# Design review: a minibinder against a type 11 methyltransferase

A tryptophan near the N terminus is the most distinctive residue of this site on methyltransferase type 11 from the Parcubacteria group. It belongs to a largely hydrophobic surface, made mostly of helices, that also includes several lysines and arginines. The binder has 70 residues in three helices.

Target sequence: MNSWLDTILRWLRIRKIRPHLSEGVILCDIGCGPHAQLLRDFSAYIKEGIGIDKKIPESTEGNIVLRNAFVENELPIDSSSVDAVTLLAVLEHLERPVEILKEAKRALRPGGTLLITVPTIPNRYVGEFLAYRLKVIDEAEYRDHKRYYSKRLLSEHLREAGFDLAKAKMKYFELGMNLFAKISV

Starting binder sequence: MTDEERQRYARSYARQFRKLMRLAGEPDASEDALAALFAGMFAEIEQPIPGNQEEQDALRDMLRQLAEDD

Predicted complex (target, then binder):
């Protein structure tokens, strides 16, 4: 594999998220993937991790609880039960992203934090250029998405889910290919 | 966006891309050469065709922020 940029961008994603998680938080990673990689990487830092994904087996391993569920609407998580929720590269794949945002809001304790990453509208075109013209990212990263985001669209979805946009910060990162959002409840 | 704005944003983008190249241990590349490539890429994305106004707006918003952070 000669796609050095993929490695750097993944590392930048972790560096982007880390400062927004206080040590000792209860963290829910919605759409955690088949290996729950974020939760495993952060296991020593967090108090407890809850991973939800349709591709992950049910289990409890140390301070990490993994739940097998579709990320479509209602999630197997109690109201006001976590300090932080992550939705990293998830919303772009969902039929009903606003419903999952409502579930994230429901799960968060007062004062809790939602962290989001989504691919941007420019990513659709820039990613193609970087993959095929410069060959610095893997073509596999170029999978079909149901949507790409701008700050406007993500703000619209957050508002529809009941979040207060005055408490939201949004920033393009990873060469503008991703949008990061931090929202407090 | 104007040609002047596009060239300015492309230079900023090229500088940021070069920083990532250096971080990864990749061979150095000319900022001017990368800026020319990225300016061409942005111009291609910006071509006014039916239904692409949202793409043009999102590109400008993204590039403006990246340049402010540069």
């Amino acid at each position: 594999m000669n796609s050095w940029l993929d490695t750097i961008l993944r590392w930048l994603r972790i560096r982007k998220i880390r400062p927004h998680l206080s040590e000792g938080v209860i963290l829910c990673d919605i759409g955690c993937g088949p290996h729950a990689q974020l939760l495993r990487d952060f296991s020593a830092y967090i108090k407890e991790g809850i991973g939800i994904d349709k591709k992950i087996p049910e289990s409890t391993e140390g301070n990490i609880v993994l739940r097998n569920a579709f990320v479509e609407n209602e999630l197997p998580i109690d109201s006001s039960s976590v300090d932080a929720v992550t939705l990293l590269a998830v919303l772009e794949h969902l039929e009903r992203p606003v419903e999952i945002l409502k579930e994230a809001k429901r799960a968060l304790r007062p004062g809790g934090t939602l962290l989001i990453t989504v691919p941007t509208i420019p990513n659709r075109y820039v990613g193609e250029f970087l993959a095929y013209r410069l060959k610095v990212i893997d073509e596999a990263e170029y999978r079909d998405h149901k949507r790409y985001y701008s700050k406007r669209l993500l703000s619209e979805h957050l508002r529809e889910a009941g979040f207060d946009l005055a408490k939201a910060k949004m920033k393009y990162f990873e060469l503008g290919m991703n949008l990061f959002a931090k929202i407090s409840v | 966006m104007t040609d002047e704005e596009r060239q300015r944003y492309a230079r900023s983008y090229a500088r940021q891309f070069r920083k990532l190249m250096r971080l990864a241990g990749e061979p150095d590349a000319s900022e001017d050469a990368l800026a020319a490539l990225f300016a061409g890429m942005f111009a291609e994305i910006e071509q006014p065709i039916p239904g692409n106004q949202e793409e043009q707006d999102a590109l400008r918003d993204m590039l403006r922020q990246l340049a402010e952070d540069d």

In the starting model, binder helix 1 lies against target W4 and L175, helix 2 against target Y125, V126 and F129, and helix 3 against target I121, P122, K171 and Y172. All structures and changes in binding here are computed, not measured. Each round mutates the reference, meaning the best binder so far, and is compared with it.

## 1. Q16→H

Binder Q16, in helix 1, only grazes target L175. After Q16→H, predicted affinity is much lower, and the starting design remains the reference.

The variant cannot be placed reliably on the target. A rigid ring may fit less well here than a flexible amide, but there are no contacts to confirm this.

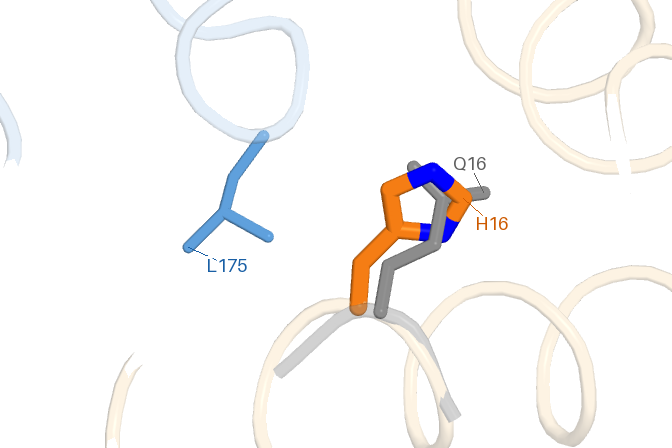
Q16→H overlaid on the reference pose, with the old side chain in gray, the new one in orange and target L175 in blue. The close-ups each come from a single predicted structure, whose polar contacts are dashed; a bond that most other predictions lack is treated as absent in the text.

## 2. L23→M and D61→F

Binder L23, in helix 1, lightly touches target I8, while D61, in helix 3, hydrogen-bonds to target Y172. For this variant, predicted affinity falls sharply, and neither mutation is kept.

No dependable binding geometry emerges. Phenylalanine cannot make the aspartate's hydrogen bond, but either mutation could be responsible.

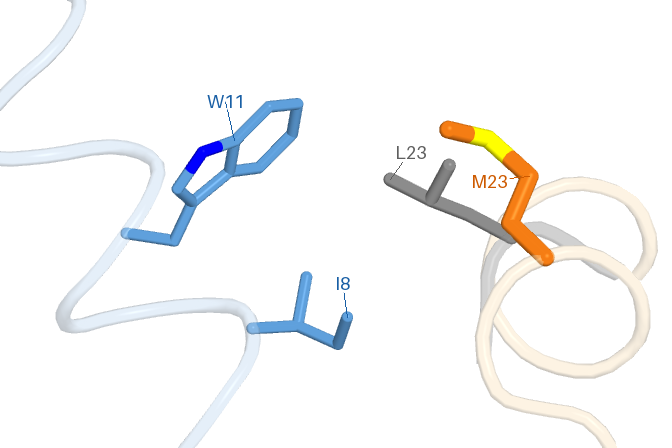
L23→M overlaid on the reference pose, beside target I8 and W11.

## 3. E26→Q

Binder E26, in the loop after helix 1, rests against target W4. E26→Q is predicted to make a tighter binder, and the variant becomes the reference.

Glutamine rests against the same tryptophan. The mutation removes a negative charge while preserving shape, but the unchanged contact does not explain the gain.

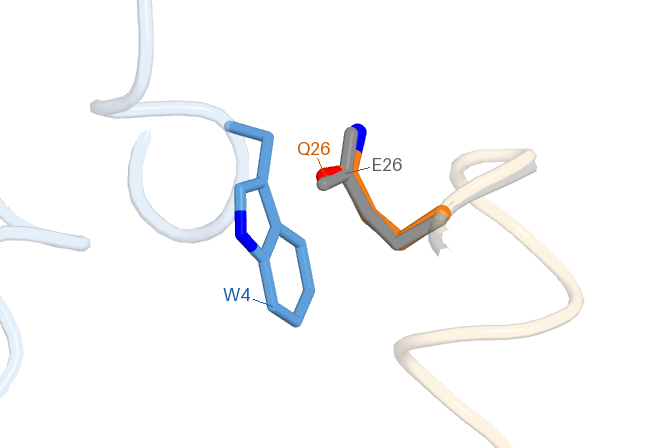
E26→Q beside target W4.

## 4. A58→L

Binder A58, in helix 3, sets its methyl group against target I121. After A58→L, computed affinity is far lower, so alanine stays.

The model finds no convincing placement for the variant. Helix 3 probably approaches the target too closely here to accommodate leucine easily.

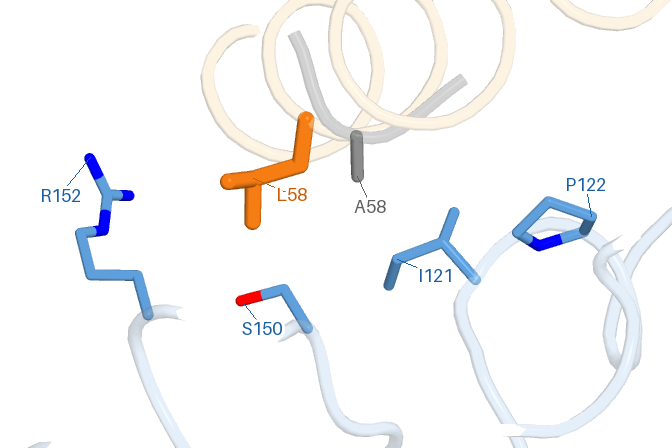
A58→L with target I121, P122, S150 and R152.

## 5. M21→Q and P48→L

Binder M21, in helix 1, contacts target W4, while P48, in helix 2, has no lasting contact with the target. For this pair, predicted affinity rises, and both mutations enter the reference.

Q21 still meets target W4, and L48 now lies against target Y125. Binder L20 loses its contact with target I8, and binder D61 its hydrogen bond to target Y172. Leucine plausibly helps by covering the aromatic ring and replacing a helix-disrupting proline, although its effect is not isolated.

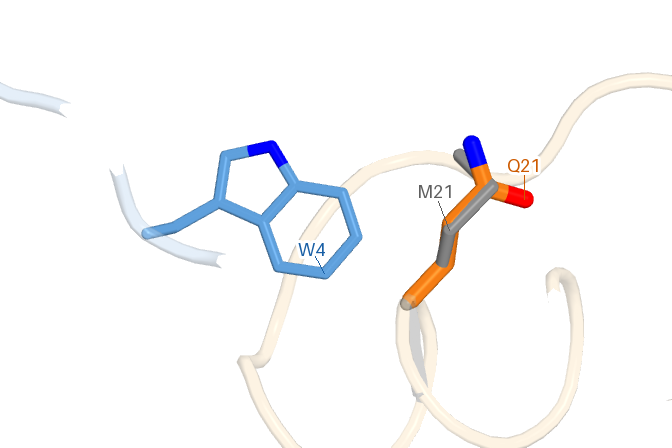
M21→Q beside target W4.

## 6. E46→M and P50→K

Neither binder E46, in helix 2, nor P50, in the following loop, touches the target consistently. Together the mutations are expected to tighten binding, and both are carried forward.

The new side chains also make no steady contact, but binder E54 gains packing against target I121. An indirect effect on the loop or on overall charge is possible; the contacts do not settle the cause.

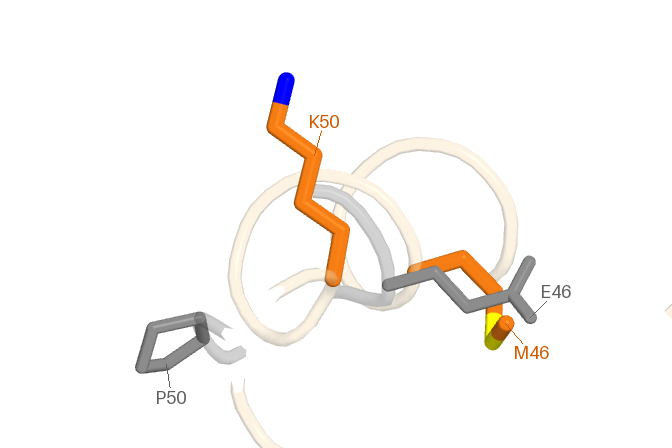
E46→M and P50→K, with no target residue near enough to be drawn.

## 7. E44→R and E54→D

Binder E44, in helix 2, forms a salt bridge with target R133. Binder E54, in helix 3, forms another with target R152 and leans on target I121. After both mutations, predicted affinity is about the same, and the reference is unchanged.

R44 has no stable partner, while the shorter D54 keeps the bridge to R152 but leaves I121. The R133 bridge and this I121 contact therefore seem dispensable, unless the mutations offset each other.

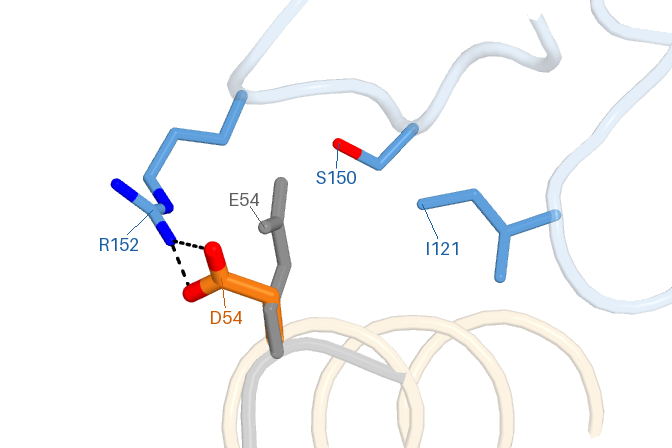
E54→D with target I121, S150 and R152.

## 8. A58→M and M62→F

In binder helix 3, A58 touches target I121, and M62 nestles against target P122, Y172 and G176. For the double variant, modelled affinity falls steeply, and both mutations are dropped.

M58 reaches target I121 and S150, while F62 keeps P122 and G176 but trades Y172 for target L175. Binder I45 comes away from target V126, and binder E54 from I121. The added bulk may shift the binder enough to loosen packing elsewhere.

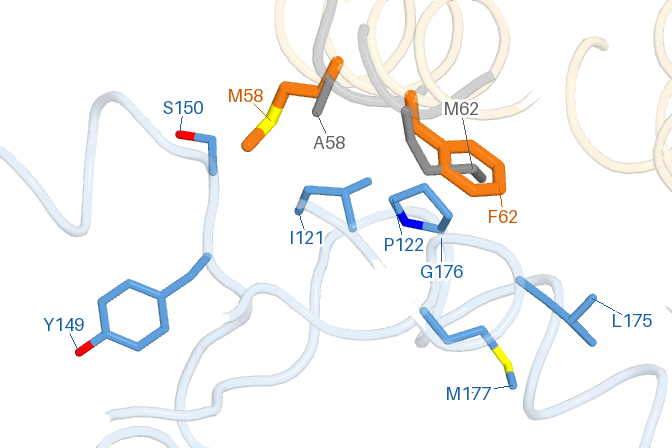
A58→M and M62→F with target residues including I121, P122, S150, L175 and G176.

## 9. Q21→R and Q26→L

Binder Q21, in helix 1, and Q26, in the next loop, both lie against target W4. The mutations are predicted to make the binder neither tighter nor looser, so the glutamines stay.

Arginine and leucine both maintain contact with W4. Its broad indole ring seems to accept the aliphatic portions of quite different side chains at these positions.

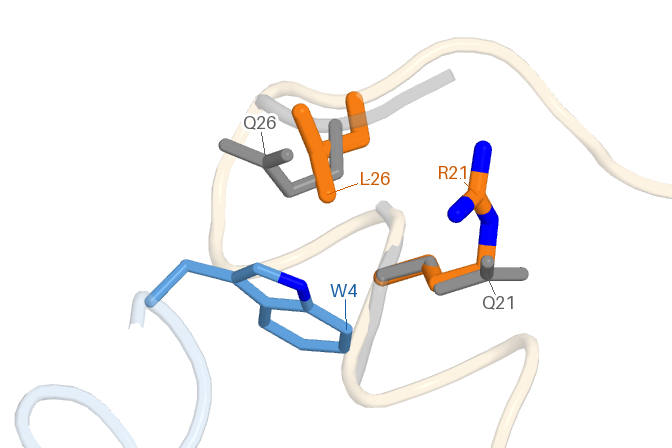
Q21→R and Q26→L beside target W4.

## 10. L37→M and L66→I

Binder L37, in helix 2, sits against target F129 and L134, and L66, in helix 3, against target L175. After these mutations, computed affinity is essentially unchanged, and neither is adopted.

M37 keeps the same partners. I66 only brushes target L175 and G176, while binder F17 gains contact with L175. Both swaps preserve hydrophobicity and approximate size, and F17 may make up for the lighter contact.

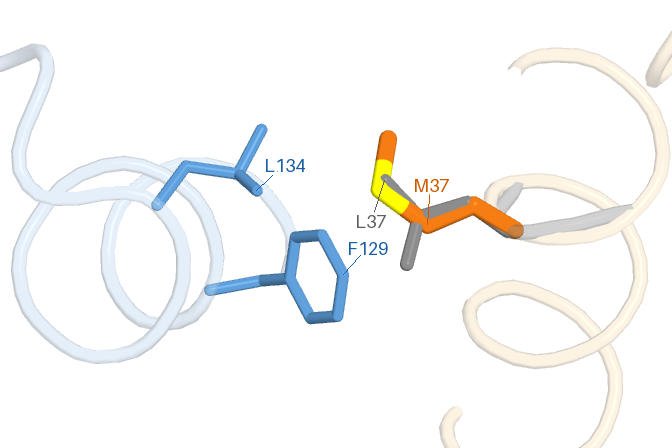
L37→M beside target F129 and L134.

## 11. L37→Y and F38→Q

In binder helix 2, L37 contacts target F129 and L134, while F38 just reaches target L130. For this variant, predicted affinity drops far below that of the reference, which stands.

The modelled complex is too uncertain to assign contacts. Tyrosine may be too large or polar for this hydrophobic patch, or losing phenylalanine may weaken the binder's own core.

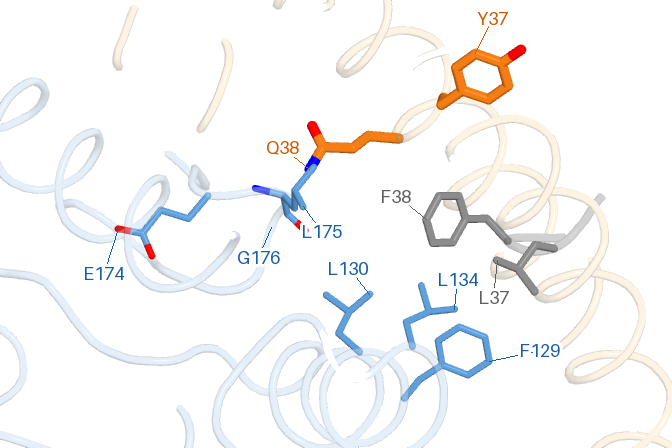
L37→Y and F38→Q overlaid on the reference pose, with target residues including F129, L130 and L134.

## 12. I49→L and D61→M

Binder I49, in helix 2, presses on target Y125, and D61, in helix 3, makes only marginal contact with target Y172. The pair is expected to make a looser binder and is not kept.

L49 still meets Y125, but M61 finds no regular partner. Binder E55 loses its salt bridge to target R124 and its packing against Y125, and binder E54 leaves target I121. Either mutation may disturb how the start of helix 3 sits.

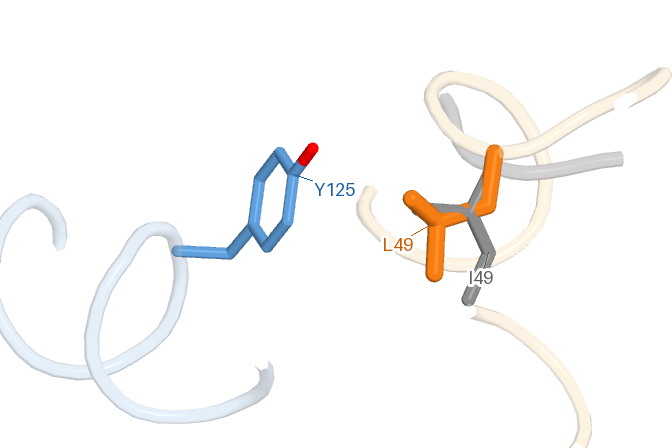
I49→L beside target Y125.

## 13. Q26→L

Binder Q26, the loop residue against target W4, now changes to leucine alone. After Q26→L, predicted affinity is about the same, and glutamine is retained.

Leucine also lies against W4. As round 9 suggests, greater hydrophobicity here appears to add little.

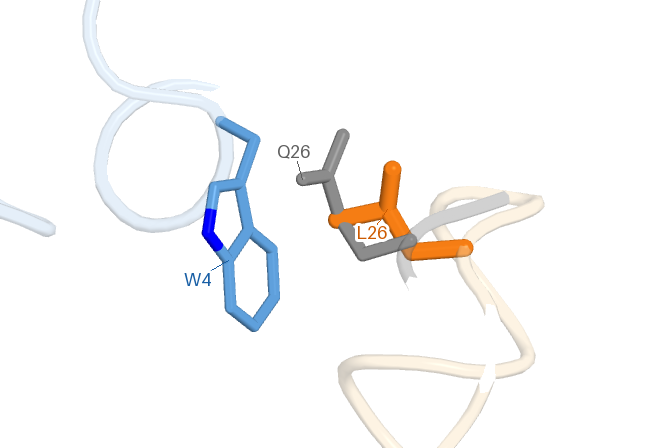
Q26→L beside target W4.

## 14. L66→A and D69→F

Near the end of binder helix 3, L66 contacts target L175, and D69 forms a salt bridge with target K171. For this variant, computed affinity falls a long way, and the reference stands.

Neither new residue holds a contact with the target. Alanine is probably too short to reach L175, and phenylalanine has no charge to pair with the lysine. How the loss divides between them is unknown.

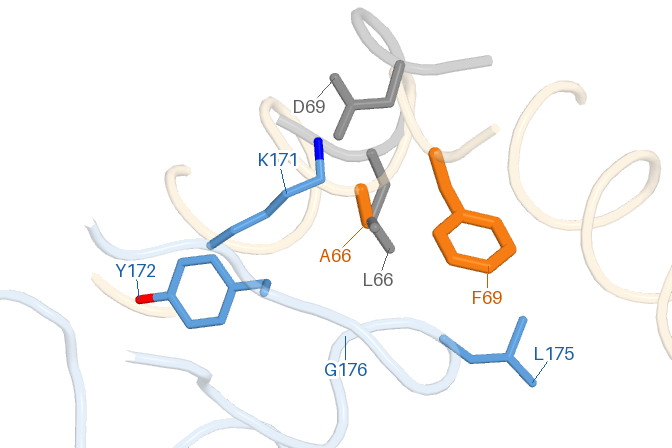
L66→A and D69→F with target K171, Y172, L175 and G176.

## 15. Q26→E

This mutation returns binder Q26, which rests on target W4, to its starting identity. Q26→E is predicted to leave binding about as tight as before, and the reference keeps glutamine.

Glutamate makes the same contact. Since reversing round 3 does not undo its gain, that benefit may depend on the surrounding sequence and is weak evidence for a preference here.

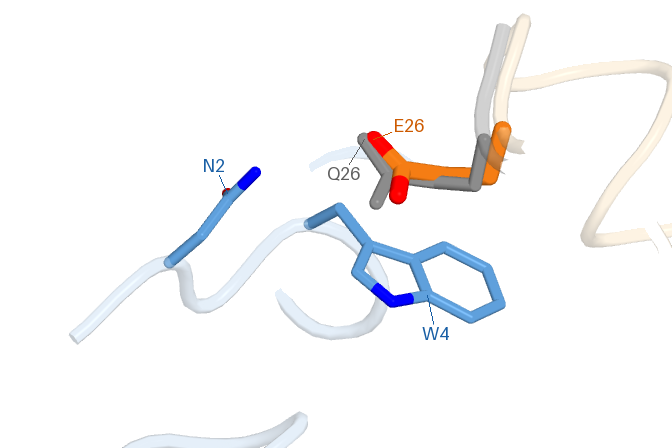
Q26→E with target N2 and W4.

## 16. M62→F

Binder M62, in helix 3, contacts target P122, Y172 and G176, and this time changes alone. After M62→F, modelled affinity is lower, so methionine stays.

F62 keeps Y172 and G176 but exchanges P122 for target L175. Binder D61 gains packing against Y172, while binder L66 loses L175, E54 loses target I121, and Q65 loses its hydrogen bond to target K151. The rigid ring probably displaces neighbours that flexible methionine accommodates. The larger loss in round 8 suggests that A58→M adds a cost there.

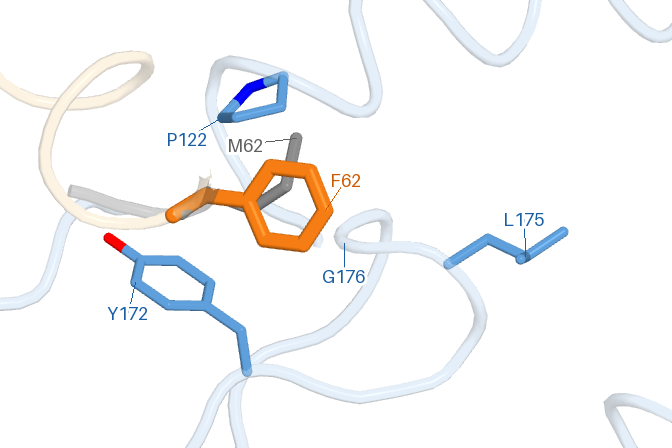
M62→F with target P122, Y172, L175 and G176.

## 17. L37→M

Binder L37, in helix 2, lies against target F129 and L134. For the single L37→M variant, predicted affinity stays level, and leucine remains.

Methionine touches the same residues, which suggests that either medium-sized aliphatic side chain suits this patch.

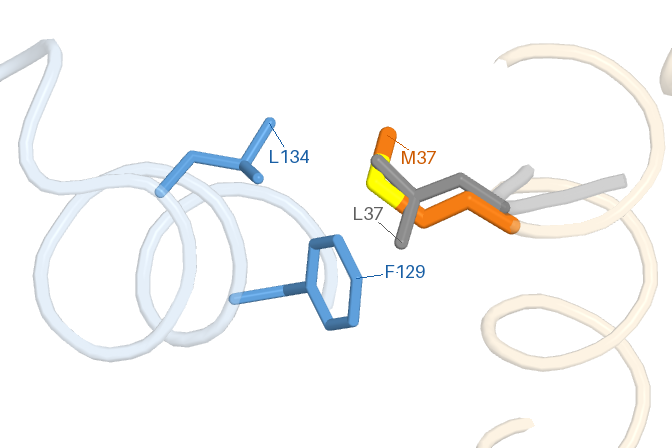
L37→M with target F129 and L134.

## 18. F17→I

Binder F17, in helix 1, sets its ring against target W4. F17→I is predicted to make a much looser binder and is not adopted.

Isoleucine contacts target L175 instead of W4, and binder Y13 gains contact with target V126. These apparently cannot replace the aromatic pairing, and a β-branched residue may also suit the helix less well.

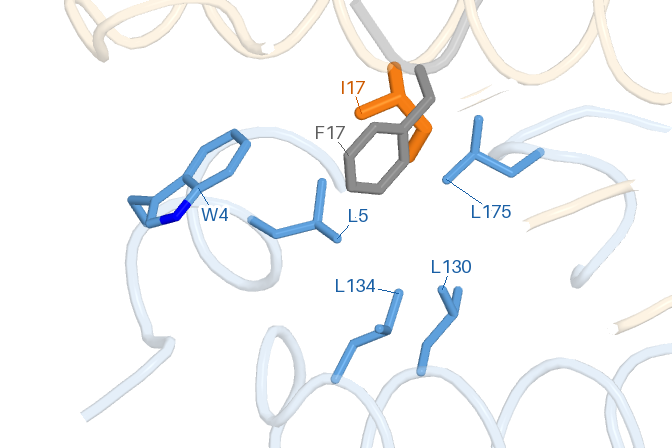
F17→I with target W4, L5, L130, L134 and L175.

## The resulting design

The best design is the reference established in round 6, carrying M21→Q, E26→Q, E46→M, P48→L and P50→K. Its predicted binding is far stronger than that of the starting design, and its interface is modelled with confidence.

Final binder sequence: MTDEERQRYARSYARQFRKLQRLAGQPDASEDALAALFAGMFAEIMQLIKGNQEEQDALRDMLRQLAEDD

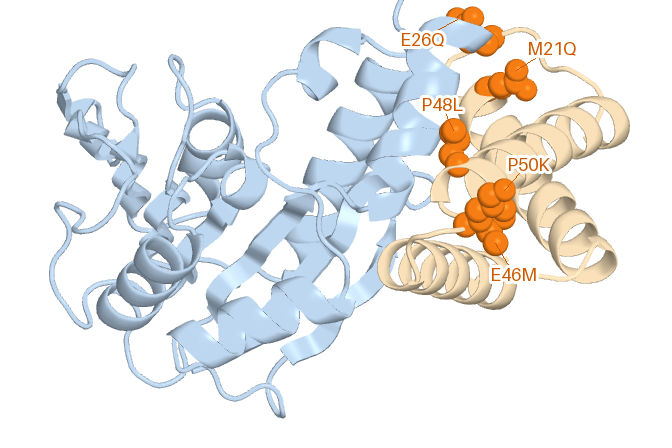
The whole final complex, with the target in pale blue, the binder in pale orange and side chains that differ from the start as orange spheres.

## What this target wants from a binder

On helix 1, the predictions favor an aromatic ring at binder position 17 against target W4. Binder L20, L23 and A24 extend the hydrophobic face, and Y13 hydrogen-bonds to the backbone of target L175, though none is tested alone. Positions 21 and 26 tolerate varied side chains, whereas histidine at 16 is strongly disfavored.

On helix 2, they favor leucine or methionine at 37, against target F129 and L134, and disfavor the more polar pairing of Y37 with Q38. Binder M41 covers target V126 and F129, while I45, L48 and I49 gather around target Y125. Both rounds that replace a proline improve predicted binding, although each includes a second mutation.

On helix 3, they favor a small alanine at 58 against target I121 and a flexible methionine at 62 against target P122, Y172 and G176. The best model also pairs binder E54, E55 and D69 with target R152, R124 and K171, respectively, and binder Q65 hydrogen-bonds to target K151 and the Y172 backbone. Leucine, or apparently isoleucine, serves at 66 near target L175. The predictions argue against adding bulk at 58 or 62, combining I49→L with D61→M, and giving up the L66 and D69 contacts together.